The target is a protein from a Lentisphaerota bacterium, annotated as an antibiotic biosynthesis monooxygenase. Its site is a largely hydrophobic surface where helices meet beta strands, with charged residues alongside.

Target sequence: MIHLVVTMQVRPDSRQAFLDLFGRLRPTVLAEAGCVQYQLFADLPGGTQAPDPNCFTLLEQWESEAHLKAHLAAPHMKTFSQAAGPLRVATTVRILRPVP

The starting design is a helical minibinder of 93 residues: SKVSKEVRKEFEKIEAKIREQEDKHNPEKAAEYLEELIKVAKENGVLHAVEDMLWEAFFYAFAMLIHANLSPEEAKKYENLAKVAEEALEELK

Modelled complex:
Amino acid sequence: MIHLVVTMQVRPDSRQAFLDLFGRLRPTVLAEAGCVQYQLFADLPGGTQAPDPNCFTLLEQWESEAHLKAHLAAPHMKTFSQAAGPLRVATTVRILRPVP
Amino acid sequence: SKVSKEVRKEFEKIEAKIREQEDKHNPEKAAEYLEELIKVAKENGVLHAVEDMLWEAFFYAFAMLIHANLSPEEAKKYENLAKVAEEALEELK
Repeated sequence: MIHLVVTMQVRPDSRQAFLDLFGRLRPTVLAEAGCVQYQLFADLPGGTQAPDPNCFTLLEQWESEAHLKAHLAAPHMKTFSQAAGPLRVATTVRILRPVP
Repeated sequence: SKVSKEVRKEFEKIEAKIREQEDKHNPEKAAEYLEELIKVAKENGVLHAVEDMLWEAFFYAFAMLIHANLSPEEAKKYENLAKVAEEALEELK
């Protein structure tokens, strides 16, 4: 089981365009072999940082390294990256395994 | 494991250099060290012993390609890093 935590800072004027692109992508990713989770989150208040309406967190779970590899190399991910790139300011990615 | 103590120490040293370059977002240097690691592992007949580093480099490179806002020149460097890792991973199949 592989987990990803992706944070994306979106340009202020691109929030809805980004959400529309992601919404079109998500059903395709959920249909991929080994996709366990692919969910975008917005900030809620009450954390140690003020919520940022232009920051989104993507949580992913994949059954294996091979499934994640196939996902990352898929044509629909390249298409998404090309369309979403101009809408994003910054991205961080953490790739995680469970601690037994 | 068939990996000698001396070879394992050498792998750990090269792997640390790869991770340092990933942390610095220097995919060209990361690819150079990954190629060195692959070469040493193949020369010792133990490519499987560095499989985790191959997966780490591949995932790092593609995460940057998909989620970072890269110039075409920077994207080419991450594509090369992913290719170096992928070719070695295919040899393990």

The binder's third helix makes most of the initial contacts, and its fourth reaches the target's Lys69. All structures here are predicted, and every change in binding is computed from them rather than measured.

The first mutant changes isoleucine 66 to leucine and histidine 67 to methionine, at the end of the third helix. Ile66 touches the target's helical Leu72 and Met77, and His67 its strand residues Val6, Thr91 and Val93. Swapping in this pair is predicted to make a stronger binder, which becomes the running best. Leu66 keeps the packing and adds a backbone hydrogen bond to target Ser81, while Met67 lies against Val6 and Thr91. A flexible, nonpolar methionine plausibly suits these strands, though either swap could be responsible.

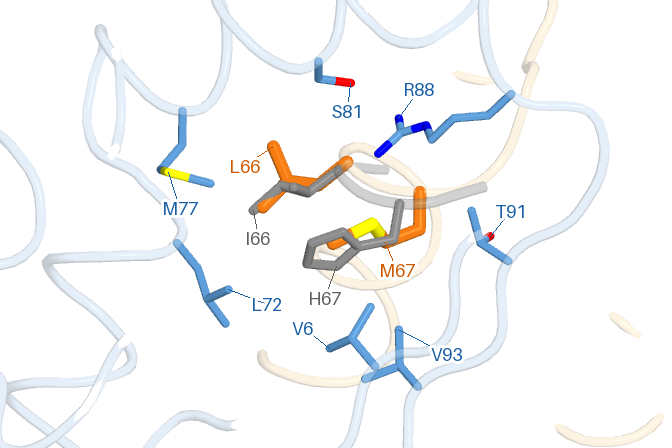
Histidine 67 to methionine and isoleucine 66 to leucine, with old side chains gray, new ones orange, and target residues including Val6, Leu72 and Thr91 blue. Only one of the repeated predictions is pictured each time, with dashes for its possible hydrogen bonds; only those that persist from model to model count as bonds in the text.

In the fourth helix, glutamate 86 to aspartate shortens a side chain that forms a salt bridge with target Lys69. The prediction: a better binder, and the swap is kept. Asp86 retains the bridge, and binder Leu89 now meets the same lysine, although binder Leu65 loses its hydrogen bond to target Ser81. The shorter acid may let this helix settle closer.

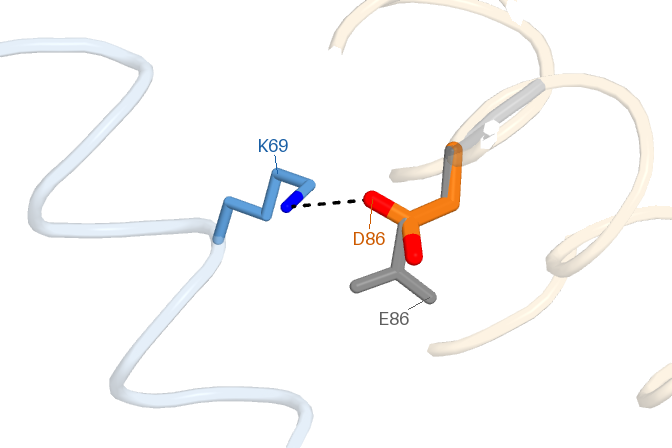
Glutamate 86 to aspartate, beside target Lys69.

Next come phenylalanine 58 to tyrosine and phenylalanine 62 to glutamate, in the third helix. Phe58 rests on target Lys69, and Phe62 on Leu72 and Ala73. Following these swaps, the target is expected to be bound better than by the running best, so both carry forward. Tyr58 stays on Lys69 and Glu62 touches only Leu72. Binder Tyr60 and Met64 gain target Val93, while Met67 shifts toward target Met8. The benefit may come from this repacking along the helix.

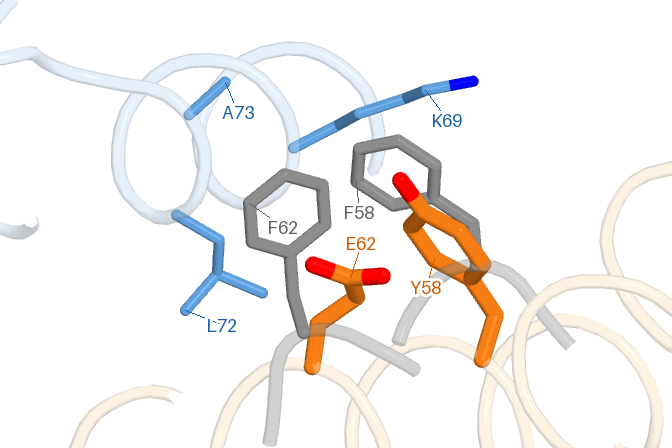
Phenylalanine 62 to glutamate and phenylalanine 58 to tyrosine, with target Lys69, Leu72 and Ala73.

A triple mutant combines histidine 25 to glycine, leucine 66 to isoleucine and methionine 67 to leucine. His25, in a loop, touches target Thr92; Leu66 touches Leu72 and Met77; Met67 reaches Val6, Met8 and Phe80. The modeled complex suggests that these swaps greatly loosen binding, and the running best stands. Gly25 makes no steady contact, Ile66 trades Leu72 for Ser81, and Leu67 misses Met8 and Phe80. Lost packing at any of the three could contribute.

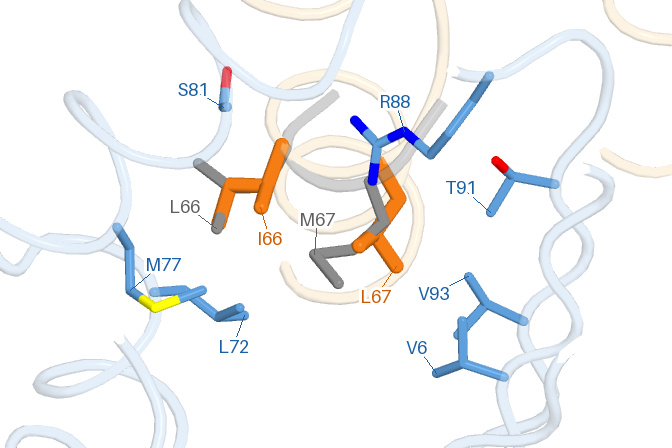
Methionine 67 to leucine and leucine 66 to isoleucine, near target Val6, Leu72, Met77 and Thr91.

Methionine 67 to alanine comes with alanine 68 to glycine, altering the side chain among target Val6, Met8 and Phe80 and the loop residue on Thr91. In the model, this variant seems to bind far less strongly than the running best. Ala67 touches only Thr91, Gly68 has no lasting contact, and the binder shifts, taking its Tyr60 and Met64 off target Val93. An emptied hydrophobic pocket and a floppier loop are both plausible causes.

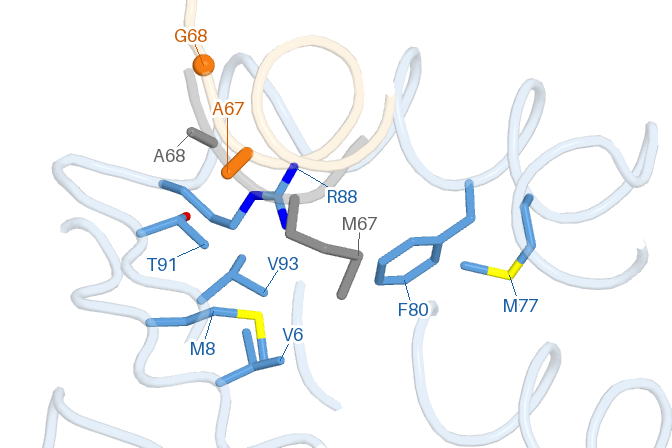
Methionine 67 to alanine and alanine 68 to glycine, with target Val6, Met8, Phe80 and Thr91.

The binder is next altered by aspartate 23 to tyrosine and leucine 66 to lysine. Asp23, in the first helix, pairs with target Arg94, while Leu66 lies on Leu72 and Met77. Its predicted grip is thereby greatly loosened. The binder cannot be placed reliably, so there are no new contacts to interpret. A charge against hydrophobic residues may be costly, but the salt bridge is removed too.

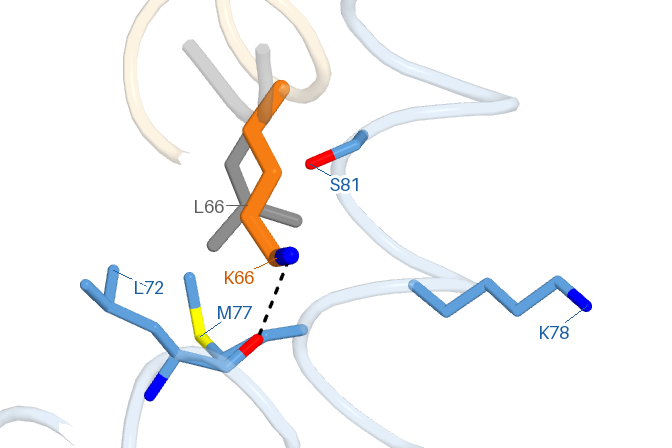
Leucine 66 to lysine, near target Leu72, Met77, Lys78 and Ser81.

Leucine 66 to valine and aspartate 86 to tyrosine change the contact with target Leu72 and Met77 and the salt bridge to Lys69. Swapping them in is predicted to leave an about equally good binder, and neither is kept. Val66 holds Met77 and both backbone hydrogen bonds, to target Ser81 and Arg88, while Tyr86 leans on Lys69. Ring packing may substitute for the charge pair, or the swaps may offset each other.

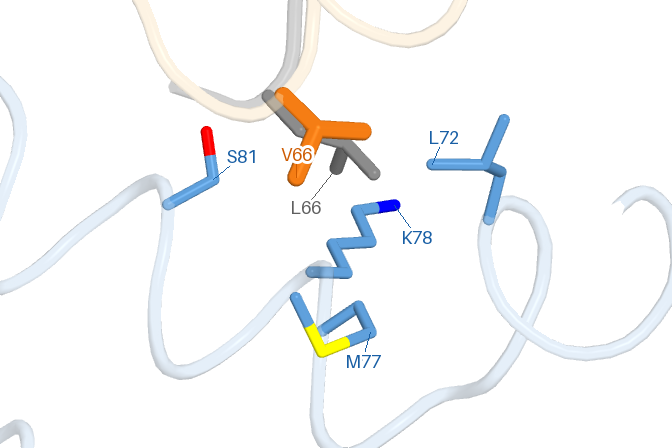
Leucine 66 to valine, with target Leu72, Met77, Lys78 and Ser81.

Another mutant carries isoleucine 14 to leucine, histidine 25 to lysine and glutamate 51 to lysine. Of the old residues, only His25 steadily touches the target, at Thr92. The computed result: a better binder, and all three enter the running best. Lys25 hydrogen-bonds to the backbone of target Thr91, while Leu14 and Lys51, in the first and third helices, still lack steady contacts. The new bond is the visible candidate, though internal packing or overall charge could also matter.

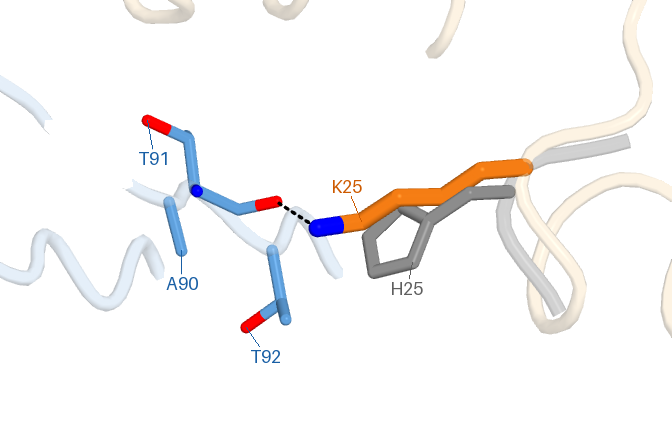
Histidine 25 to lysine, beside target Ala90, Thr91 and Thr92.

Phenylalanine 59 to leucine is paired with methionine 67 to phenylalanine. From the third helix, Phe59 spans target Ile2, Glu65, Leu68, Lys69, Leu72 and Ile95; Met67 meets Val6, Met8 and Phe80. After these swaps, the target is expected to be bound far worse than by the running best. Leu59 loses Ile2, Leu72 and Ile95, and Phe67 lies on target Val6, Leu58 and Val93. Leucine seems too small for one site, and the ring poorly shaped for the other.

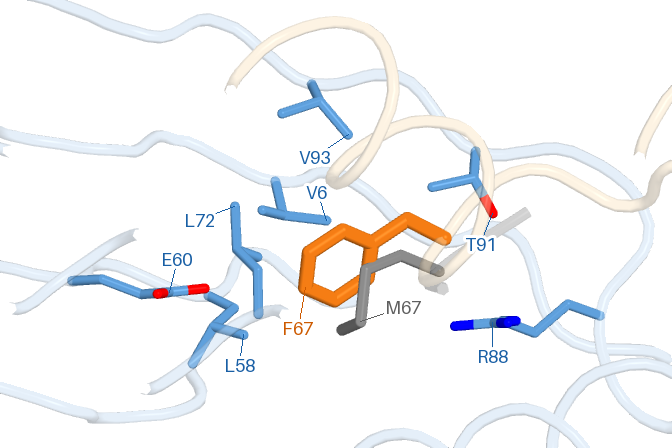
Methionine 67 to phenylalanine, among target Val6, Leu58, Thr91 and Val93.

Phenylalanine 59 to methionine and leucine 65 to methionine replace that same broad contact and a residue that only grazes target Ser81. The modeled complex suggests much looser binding than with the running best. Met59 retains only target Leu68, Leu72 and Ile95, and Met65 makes a backbone hydrogen bond to Ser81. The salt bridge from binder Asp52 to target Arg97 also goes. A thin chain probably cannot cover what the flat ring does.

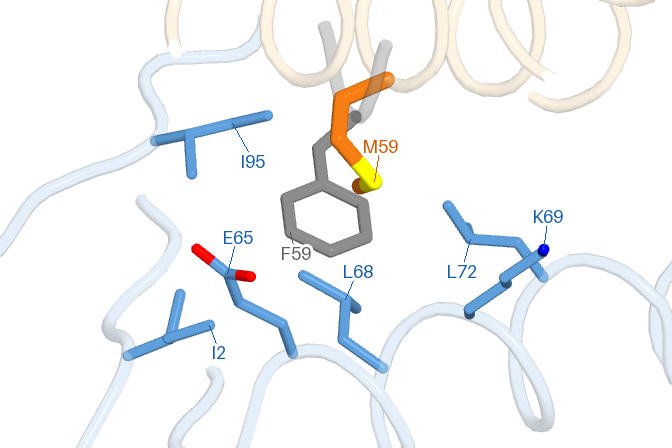
Phenylalanine 59 to methionine, with target Ile2, Glu65, Leu68, Lys69, Leu72 and Ile95.

Leucine 66 to arginine is a single swap at the contact with target Leu72 and Met77. This variant appears, by prediction, to bind far less strongly than the running best. Arg66 touches Leu72 and hydrogen-bonds to its backbone but leaves Met77. The binder moves, and its Lys25, Glu56 and Tyr60 lose contacts with the target's strands. The patch apparently cannot take a long, charged side chain without displacing the binder.

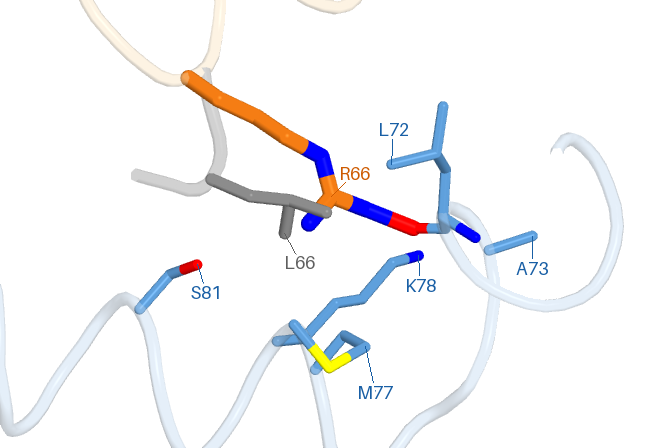
Leucine 66 to arginine, near target Leu72, Ala73 and Met77.

The third helix is then altered by glutamate 62 to glutamine and methionine 64 to leucine. Glu62 touches target Leu72, and Met64 covers Thr91 and Val93. The binder's computed grip is thereby loosened, and the pair is dropped. Gln62 only brushes Leu72, while Leu64 keeps both partners. These small differences do not clearly explain the loss.

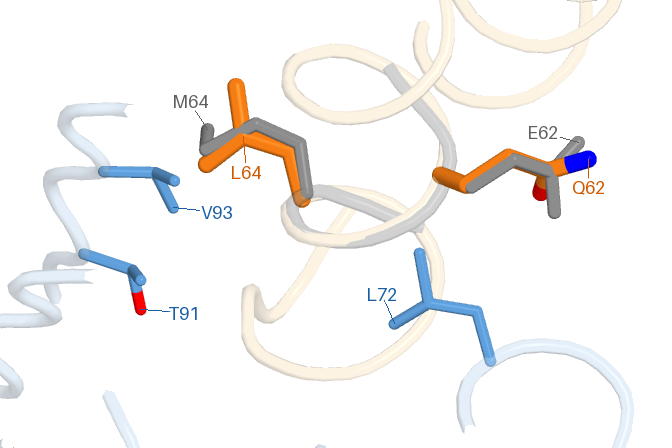
Methionine 64 to leucine and glutamate 62 to glutamine, with target Leu72, Thr91 and Val93.

Alanine 63 to histidine enlarges a residue on target Val93, while leucine 66 to alanine shrinks the one on Leu72 and Met77. Swapping in both is predicted to leave a weaker binder. His63 reaches target Leu4, Leu68, Leu72 and Val93 and hydrogen-bonds to Glu60. However, Ala66 loses its packing, and binder Met67 comes away from target Met8 and Phe80. The added contacts apparently do not repay those lost at the helix end.

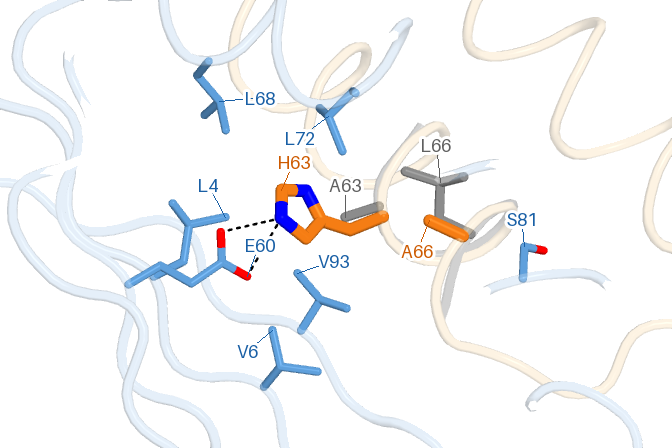
Alanine 63 to histidine and leucine 66 to alanine, near target Leu4, Glu60, Leu72 and Val93.

Tyrosine 60 to histidine accompanies methionine 67 to phenylalanine. Tyr60 rests on target Val93, and Met67 on Val6, Met8 and Phe80. The prediction: a far worse binder. His60 has no steady partner, and Phe67 again misses Met8 and Phe80, while binder Lys25, Asp52 and Glu56 lose contacts. The rigid ring may be unable to follow methionine's path, though position 60 could share the blame.

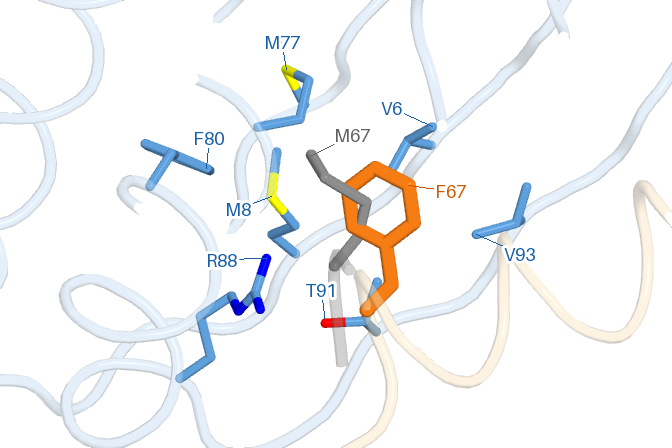
Methionine 67 to phenylalanine, with target Val6, Met8, Phe80 and Val93.

Phenylalanine 59 to tyrosine adds a hydroxyl to the ring lying between the target's helix and its Ile2 and Ile95, and leucine 65 to valine changes the light contact with Ser81. Following these swaps, the target is expected to be bound far worse than by the running best. No dependable arrangement of the complex emerges. Burying a hydroxyl could be costly, as could valine's low helix propensity, but there are no contacts to distinguish these ideas.

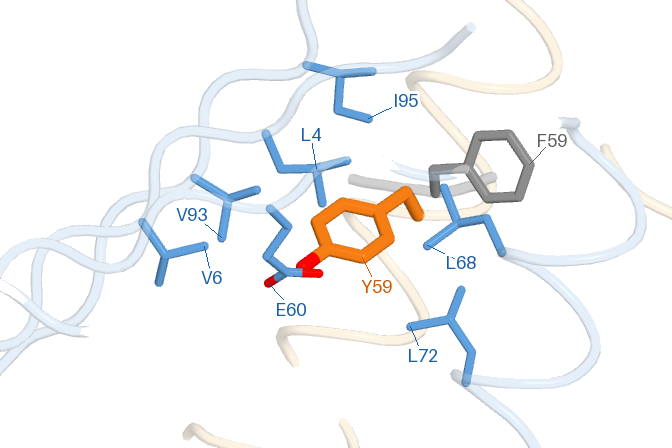
Phenylalanine 59 to tyrosine, near target Leu4, Leu68, Leu72 and Ile95.

Tyrosine 58 to phenylalanine, methionine 67 to phenylalanine and alanine 68 to tyrosine come together. The old residues touch, respectively, target Lys69, the pocket of Val6, Met8 and Phe80, and Thr91. The modeled complex suggests that this set sharply loosens binding. Phe58 keeps Lys69 and Tyr68 adds a hydrogen bond to the Thr91 backbone, but Phe67 sits on Val6, Thr91 and Val93. Binder Lys25, Asp52 and Glu56 lose contacts again, making the recurring Phe67 the main suspect.

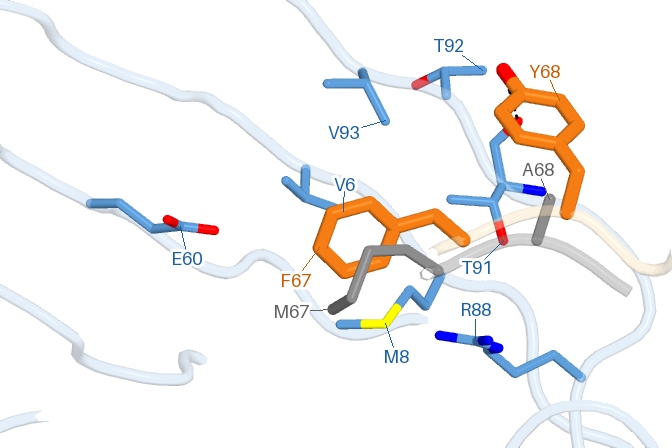
Methionine 67 to phenylalanine and alanine 68 to tyrosine, with target Val6, Met8, Thr91 and Val93.

Another mutant joins phenylalanine 59 to leucine, leucine 65 to methionine and methionine 67 to leucine. Phe59 bridges the target's helix and strands, Leu65 skims its Ser81, and Met67 reaches its Val6, Met8 and Phe80. The variant seems, as modeled, to bind far less strongly than the running best. Leu59 keeps only target Glu65, Leu68 and Lys69, Met65 has no steady contact, and Leu67 packs against Val6 alone. Both hydrophobic sites are probably underfilled.

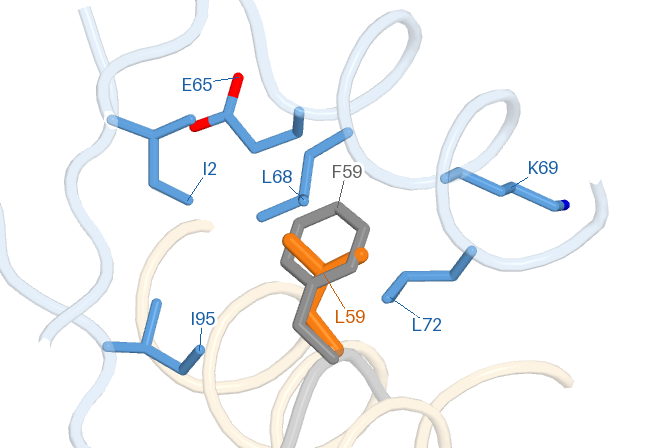
Phenylalanine 59 to leucine, among target Ile2, Glu65, Leu68, Lys69, Leu72 and Ile95.

The binder is altered by aspartate 23 to glutamate and leucine 66 to isoleucine, at the salt bridge to target Arg94 and the contact with Leu72 and Met77. Its predicted grip stays about as it was, and the running best is unchanged. Glu23 loses the bridge, while Ile66 rests on target Met77 and Ser81 and keeps both backbone hydrogen bonds. Binder Met67 also leaves target Met8. That contact and the bridge thus appear dispensable here.

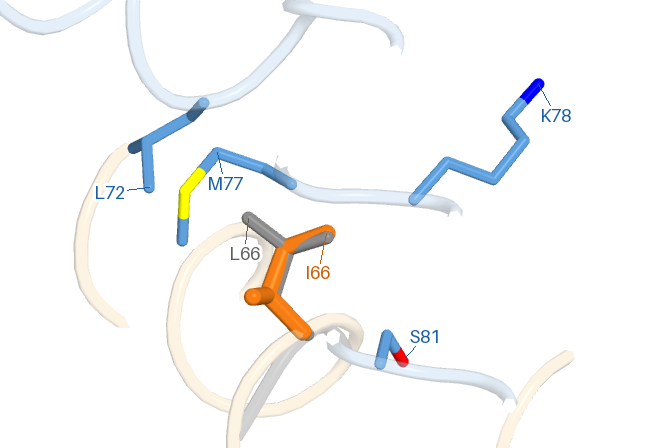
Leucine 66 to isoleucine, beside target Leu72, Met77, Lys78 and Ser81.

The best design overall is the eighth mutant, which differs from the start by Leu14, Lys25, Lys51, Tyr58, Glu62, Leu66, Met67 and Asp86. It is predicted to bind far better than the starting design, with a confidently modeled interface.

Final sequence: SKVSKEVRKEFEKLEAKIREQEDKKNPEKAAEYLEELIKVAKENGVLHAVKDMLWEAYFYAEAMLLMANLSPEEAKKYENLAKVADEALEELK

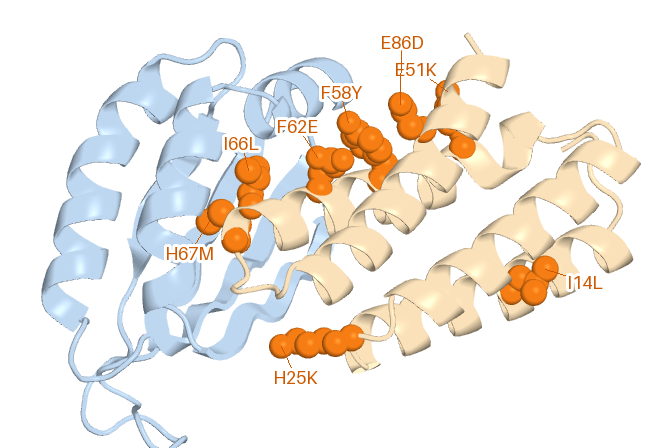
The whole final complex, with the target pale blue, the binder pale orange, and side chains that differ from the start as orange spheres.

The predictions favor a helix anchored by phenylalanine at binder position 59 and methionine at 67. The ring spans the target's helical Leu68 and Leu72 and its strand residues Ile2 and Ile95, while the flexible methionine reaches Val6, Met8 and Phe80. Every mutant replacing either is predicted to bind far worse, although each carries other swaps too. Position 66 suits a medium aliphatic side chain against target Met77, with backbone hydrogen bonds to Ser81 and Arg88. Leucine serves there, and isoleucine and valine appear tolerated.

Around this core, the favored design has Tyr60, Ala63 and Met64 on target Val93, and Tyr58 and Glu62 against the target's helix. Lys25 bonds to the backbone of target Thr91, and aspartate is preferred to glutamate at 86, opposite target Lys69. The predictions argue against a positive charge at 66, most directly arginine. With less certainty, they also disfavor alanine at 66, a smaller or hydroxyl-bearing side chain at 59, and a short, branched or aromatic one at 67.